Tuning a nanobody against a bacteriophage protein

A lone glutamate sits among the helices and loops of this binding site, where it pairs with an arginine from the nanobody's CDR3. The target is a bacteriophage protein from Acetobacteraceae, possibly a single domain of it.

Target sequence: MSTYVPRGIRNNNPGNLDYVGQAGSHLETGVPDPRFAVFPTMADGIRALRDQLLRYTAHGMDTIAAIIDVYAPPIENATNAYIAVLCSRMGVQPATVLDLNNQATMRQMIYGITLMENGPGHISLNQIDQALAGDSK

Starting nanobody: QVQLVESGGGLVQSGDSLRLSCTASGRIFLINLTGWYRQAPGKRRELVADINIDGKINYADSVKGRFTISRDNTKDTVYLQMNSLKPEDTAVYYCNARGPRPINNYWGKGTQVTVSS

The predicted pose of the binder on its target:
């Protein structure tokens, strides 16, 4: 892998979601082990991440610890670092119950995940806000 | 962690029906795509049918019209109704479940289906 663009940014899939037949998406190509979805636009990829987070909270998974335990790689340090960064940025503890139906909370959760998945400088809070507002316009 | 347990396989005659079940242990809500694959001796594992969280269904051409996949979230179970079975349907049938991340990919141990002529 020798590109400057992170895989999730290249795929318009800033959450690095597995391809599971999501409407309008397709399986990535041109990589040795294709598995991630490619969305038509970055806004579509951001909304797909929102939708997954809403599915988690609808089934009682509404803490950073619970969500990231299934979202991050299973190796201990990667999962712990993921949780720590999100908690530090959001000013909460790993077991703090979040209201992910609140857009201010949802935008911060999406931002934190996209930061961890793609590194800094690729996804802005304004991009997230525009994507989430796009469903209403 | 999701564990998948298949049941319903067996030995049947050509033209018979079987219903396979795949029960996910606990957290089926983590699963976005579930389905059945099969592998006959000496052949590659192939997709038979899958169903995603939005209800989109795919069937292999060889089973269209004869097999029906369905999902019952209240029982954490995915079913494959196999009608008009043929000897070429003989295989080990595997349940597969995939979540939103590649590490959320689970396989059952498989159940044997044998169709005699």
């Amino acid at each position: 892998m020798s590109t400057y663009v992170p895989r999730g940014i290249r795929n318009n899939n800033p959450g690095n979601l597995d391809y599971v037949g999501q409407a309008g998406s397709h399986l990535e190509t041109g990589v040795p082990d294709p598995r991630f979805a490619v969305f038509p636009t970055m806004a579509d990829g951001i909304r797909a991440l929102r939708d997954q987070l809403l599915r988690y909270t609808a089934h009682g998974m509404d803490t950073i610890a619970a969500i990231i335990d299934v979202y991050a790689p299973p190796i201990e340090n990667a999962t712990n670092a993921y949780i720590a960064v999100l908690c530090s940025r959001m000013g909460v503890q790993p077991a703090t119950v979040l209201d992910l139906n609140n857009q201010a909370t949802m935008r911060q959760m999406i931002y934190g995940i996209t930061l961890m998945e793609n590194g800094p400088g690729h996804i802005s809070l304004n991009q997230i806000d525009q994507a989430l507002a796009g469903d209403s316009k | 962690q999701v564990q998948l347990v298949e049941s319903g396989g067996g030995l049947v005659q050509s033209g018979d029906s079987l219903r396979l079940s795949c029960t996910a242990s606990g957290r089926i809500f983590l699963i976005n795509l579930t389905g059945w694959y099969r592998q006959a001796p000496g052949k590659r594992r192939e997709l038979v049918a899958d169903i995603n969280i939005d209800g989109k269904i795919n069937y292999a051409d060889s089973v269209k019209g004869r097999f029906t996949i369905s999902r019952d979230n209240t029982k954490d179970t995915v079913y494959l109704q196999m009608n008009s079975l043929k000897p070429e349907d003989t295989a080990v049938y595997y349940c597969n479940a995939r979540g939103p991340r590649p590490i959320n990919n689970y396989w059952g141990k498989g159940t044997q289906v044998t169709v005699s002529s």

All structures and effects on binding described here are computed from predicted interfaces, and none is measured. Numbering runs sequentially along each chain, without an antibody scheme. Substitutions are always in the nanobody, and each mutant is built on and compared with the current lead, initially the starting design.

The first mutant combines L33Q in CDR1 with G99A in CDR3. L33 rests against target V20, and G99 grazes target D18 and V20. Predicted binding is sharply reduced, and no reliable pose emerges. Glutamine may be a poor partner for the nonpolar valine, and alanine may restrict a loop that relies on glycine's flexibility.

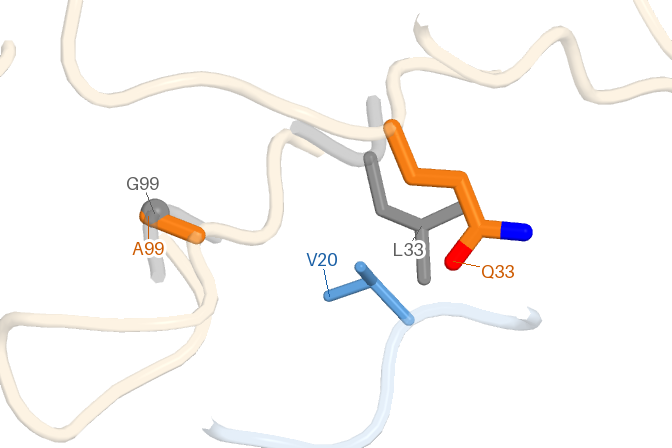
L33Q and G99A near target V20, with old side chains gray, new ones orange and target residues blue. Here and below, any dashes link polar atoms that lie close in one sampled model; only those that persist from model to model count as bonds in the text.

Next, F29E in CDR1 joins R98V and N104M in CDR3. F29 lies against target H59 and M61, while R98 skims target D18 and V20, and N104 skims target V70. Predicted affinity is much lower, with no dependable placement of the nanobody. Putting a charge where an aromatic ring meets methionine is one plausible cost.

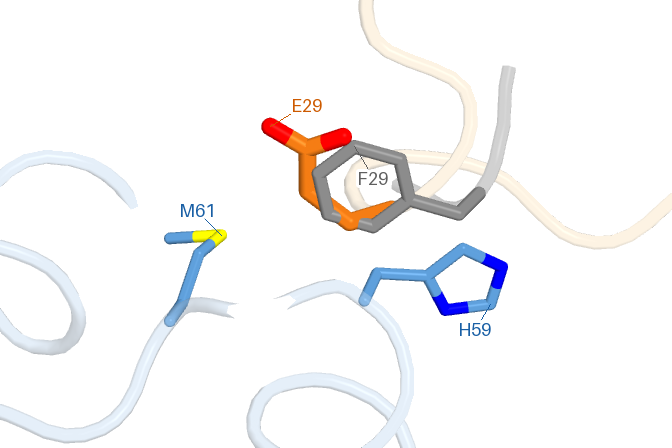
F29E beside target H59 and M61.

L33W and R101Y introduce aromatic rings. L33 contacts target V20. R101, in CDR3, hydrogen-bonds to the backbone of target G15, N16 and Y71, leans on Y71 and forms the salt bridge with E117. The pair is computed to be strongly unfavorable, leaving the pose uncertain. Tyrosine lacks arginine's charge and array of hydrogen-bond donors, and tryptophan may be too bulky.

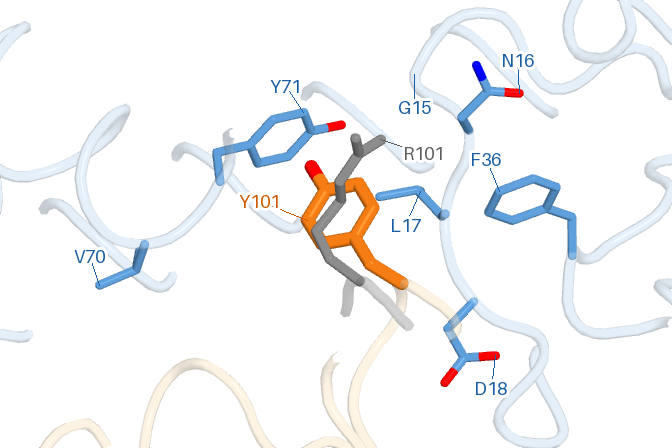
R101Y, laid onto the earlier pose, among target G15, N16 and Y71.

I53V shortens a CDR2 side chain lying against target R55. It comes with P100A in CDR3, where proline touches target Q52 and makes a backbone-to-backbone hydrogen bond with target D18. Predicted binding is improved, and this mutant becomes the current lead. Both new residues keep the same partners, so the contacts do not explain the gain. Alanine may let the loop settle more comfortably.

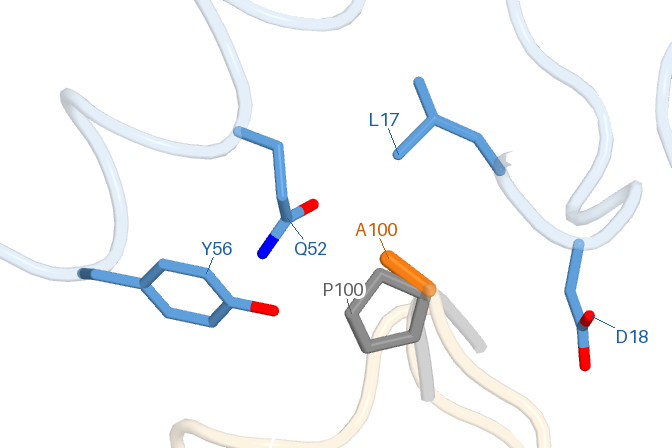
P100A near target L17, D18 and Q52.

N32D is tested with N104A. In CDR1, N32 touches target V20 and hydrogen-bonds to target Q52, whereas N104 only brushes target V70. Predicted affinity falls steeply. D32 gains a salt bridge with target R55 but loses the bond to Q52, A104 has no lasting contact, and CDR3 contacts shift. Aspartate cannot donate a hydrogen bond as an amide can, and the new charge pair may not compensate.

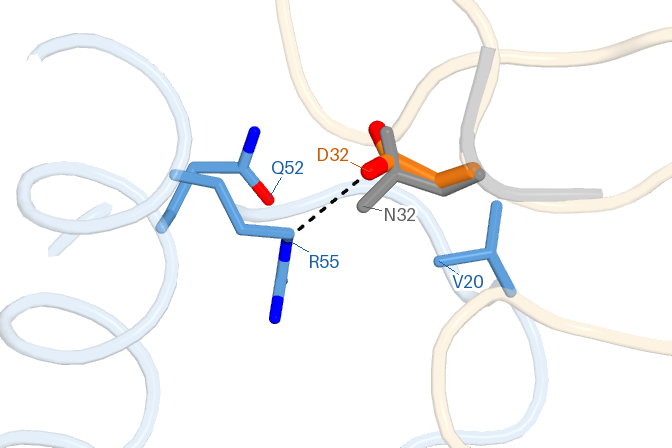
N32D among target V20, Q52 and R55.

L33Y enlarges the residue against target V20, while N52Q lengthens a CDR2 residue that hydrogen-bonds to the backbone of target V20 and G21. Predicted binding is greatly reduced. Y33 still meets V20, but the nanobody's new glutamine loses those bonds, and its L30 leaves target V70. The extra methylene probably pushes the amide out of register.

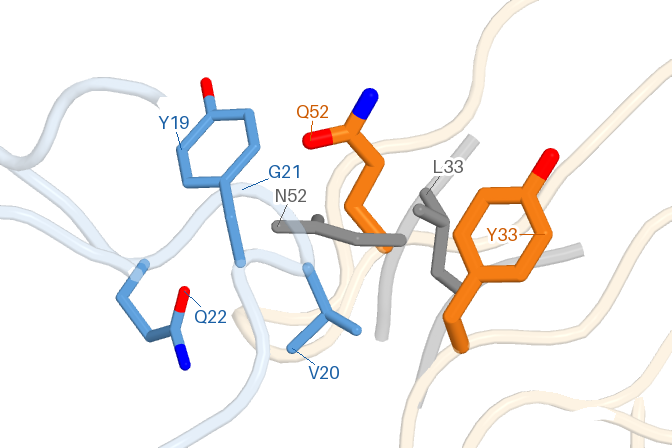
N52Q and L33Y beside target V20 and G21.

L30F, V53A and G99D alter all three CDRs. L30 nestles against target Y56, M61 and V70, V53 meets target R55, and G99 lightly touches target D18 and V20. The combination is computed to be highly unfavorable and yields no trustworthy pose. Phenylalanine might crowd the leucine's niche, or aspartate might repel D18.

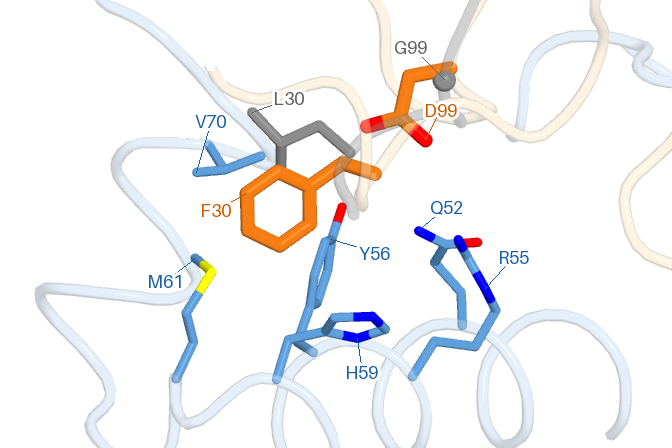
L30F and G99D, with target Y56, M61 and V70.

N32F replaces the amide bonded to target Q52, and K56T shortens a CDR2 lysine at the fringe of target Y19 and G21. Predicted affinity is far lower, and the complex has no convincing arrangement. A phenyl ring cannot keep the hydrogen bond, which may account for part of the loss.

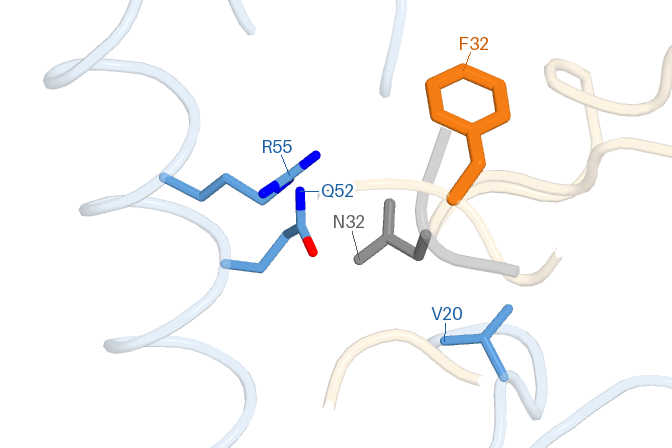
N32F, laid onto the earlier pose, near target V20, Q52 and R55.

L30F returns with R101I, changing the leucine against target Y56, M61 and V70 and the arginine paired with target E117. Predicted binding is again severely reduced, with the pose unresolved. Isoleucine offers nothing to the glutamate or the backbone oxygens that arginine engages, though F30 may contribute too.

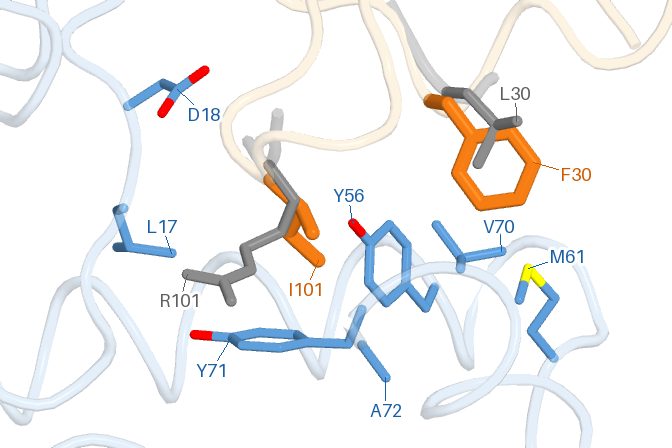
R101I and L30F near target Y56, M61, V70 and Y71.

I31V trims a CDR1 residue with no persistent contact, and N52D adds charge to the residue bonded to the backbone of target V20 and G21. Predicted affinity is lower. V31 gains a backbone hydrogen bond to target R55, but D52 loses the asparagine's bonds. Together with N52Q, this suggests that both the length and the amide of asparagine matter.

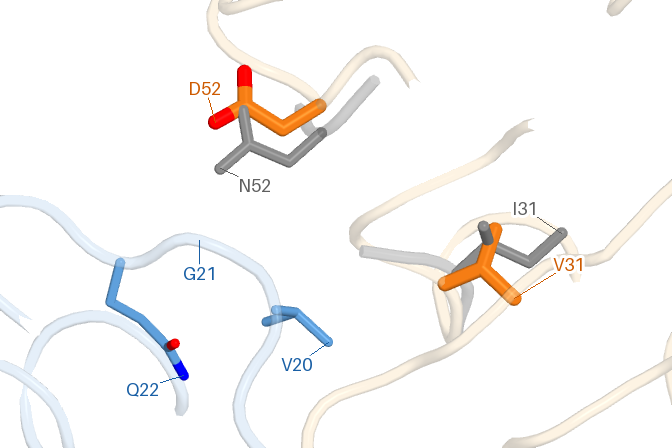
N52D and I31V, with target V20, G21 and Q22.

G99A and N104R change CDR3 residues with only glancing contacts, G99 with target D18 and V20, and N104 with target V70. The result is computed to be very unfavorable. A99 and R104 hardly engage the target, while R98 loses a hydrogen bond to the backbone of target Y19 and A100 leaves target Q52. The loop appears to shift, perhaps to accommodate the larger side chains.

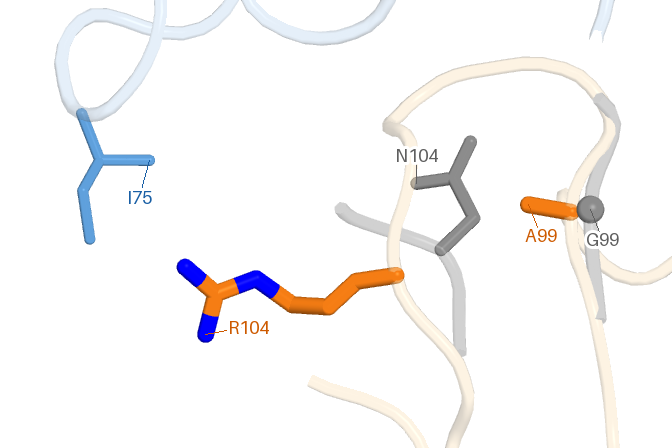
N104R and G99A, with target I75 and the old nanobody laid onto the new pose.

L30P, N32S and R101N shorten the reach of residues that meet target Y56, M61 and V70, target V20 and Q52, and target E117, respectively. Predicted binding drops heavily, and no credible pose is found. Asparagine is polar but probably too short to stand in for arginine, and proline may distort CDR1.

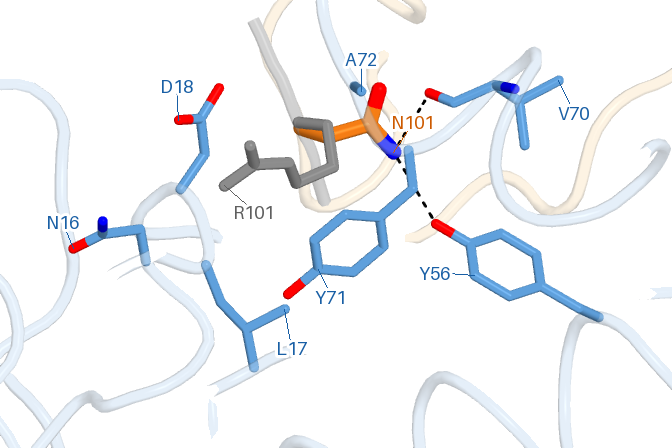
R101N near target N16, D18 and Y71.

R27T, N32K and R98A follow. R27 in CDR1 has no stable partner, N32 bonds to target Q52, and R98 bonds to the backbone of target Y19. Predicted affinity is much lower, without a well-defined complex. K32 would bring positive charge near target R55, and A98 would forfeit the arginine's hydrogen bonding, so either could be responsible.

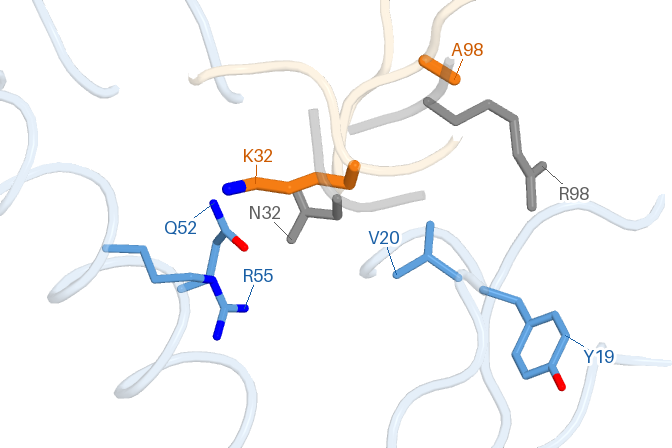
N32K and R98A near target Y19, V20, Q52 and R55.

N32Q and N104Q each lengthen an amide, one contacting target V20 and Q52, the other just reaching target V70. Predicted binding is improved, so both substitutions enter the current lead. Q32 keeps its partners and adds contact with target R55, and Q104 hydrogen-bonds to the backbone of V70, although R98 loses its bond to target Y19. Extra reach with unchanged chemistry seems to help, but the credit cannot be divided.

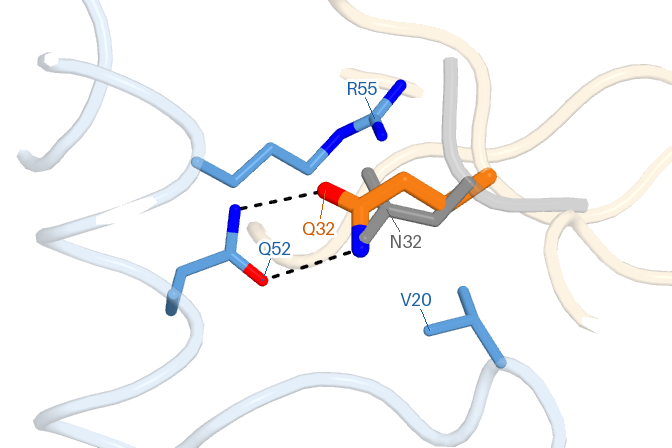
N32Q among target V20, Q52 and R55.

R27Y removes an arginine that now forms a salt bridge with target D69, and G99N adds a side chain near target D18 and V20. This pair is computed to be unfavorable. Y27 finds no regular partner, N99 stays marginal, and neighboring CDR3 contacts rearrange. The missing charge pair or a less flexible loop could explain it.

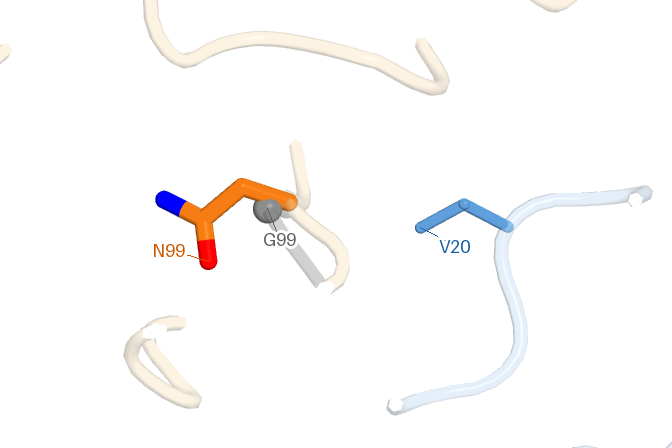
G99N near target V20.

F29D, K56Q and G99M come next. F29 lies on target H59 and M61, K56 now hydrogen-bonds to target Y19, and G99 remains at the edge of target D18 and V20. Predicted affinity is lower. D29 adds a backbone hydrogen bond to H59 but abandons M61, Q56 loses Y19, and M99 makes little contact. As with F29E, an acid seems a poor replacement for the ring.

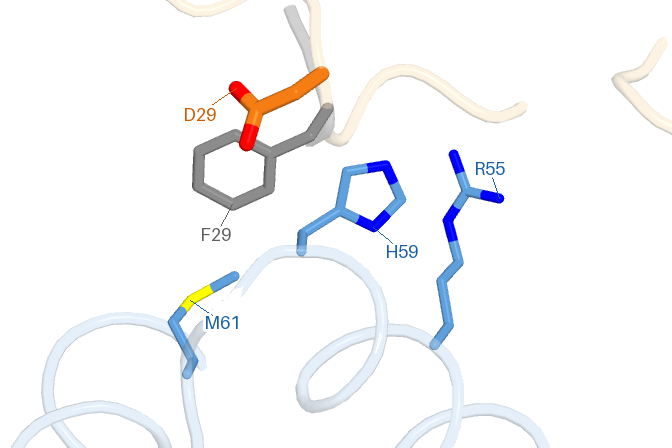
F29D beside target R55, H59 and M61.

V53I restores isoleucine at a position now only grazing target R55. It comes with N58Y in CDR2 and N105D in CDR3, where neither asparagine has a steady partner. Predicted binding is improved, making this the current lead. D105 forms a salt bridge with target R35 despite lying near the like-charged target D18, while I53 stays peripheral and Y58 has no lasting contact. The salt bridge is a plausible cause, though CDR3 also repacks.

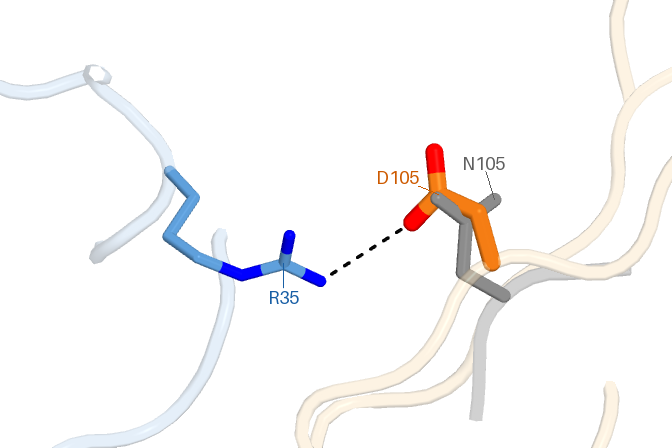
N105D beside target R35.

This last mutant is the best overall, with a confidently modelled interface and much higher predicted affinity than the start. It carries N32Q, N58Y, P100A, N104Q and N105D.

Final nanobody: QVQLVESGGGLVQSGDSLRLSCTASGRIFLIQLTGWYRQAPGKRRELVADINIDGKIYYADSVKGRFTISRDNTKDTVYLQMNSLKPEDTAVYYCNARGARPIQDYWGKGTQVTVSS

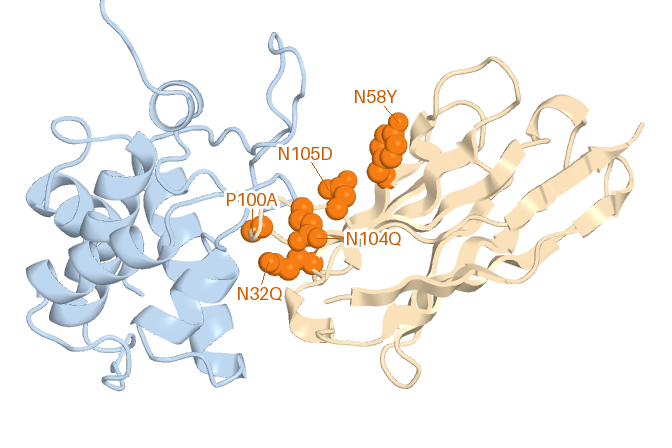
The final complex, with the target pale blue, the nanobody pale orange and side chains that differ from the start as orange spheres.

Because substitutions came in groups, the lesson for each position is an inference. The predictions favor a long, positive R101 reaching target E117 and the backbone of target G15, N16 and Y71. They favor nonpolar F29, L30 and L33 against target M61, V70 and V20, a short amide at nanobody position 52 for the backbone of target V20 and G21, and glutamine at 32 for target Q52 and R55. In CDR3, alanine at 100 keeps the backbone bond to target D18, and aspartate at 105 suits target R35. Glutamine at 104 is compatible, though its hydrogen bond does not persist in the final model. The predictions argue against replacing R101 or G99, placing acids at 29, 32 or 52, and putting aromatic rings at 30, 32 or 33.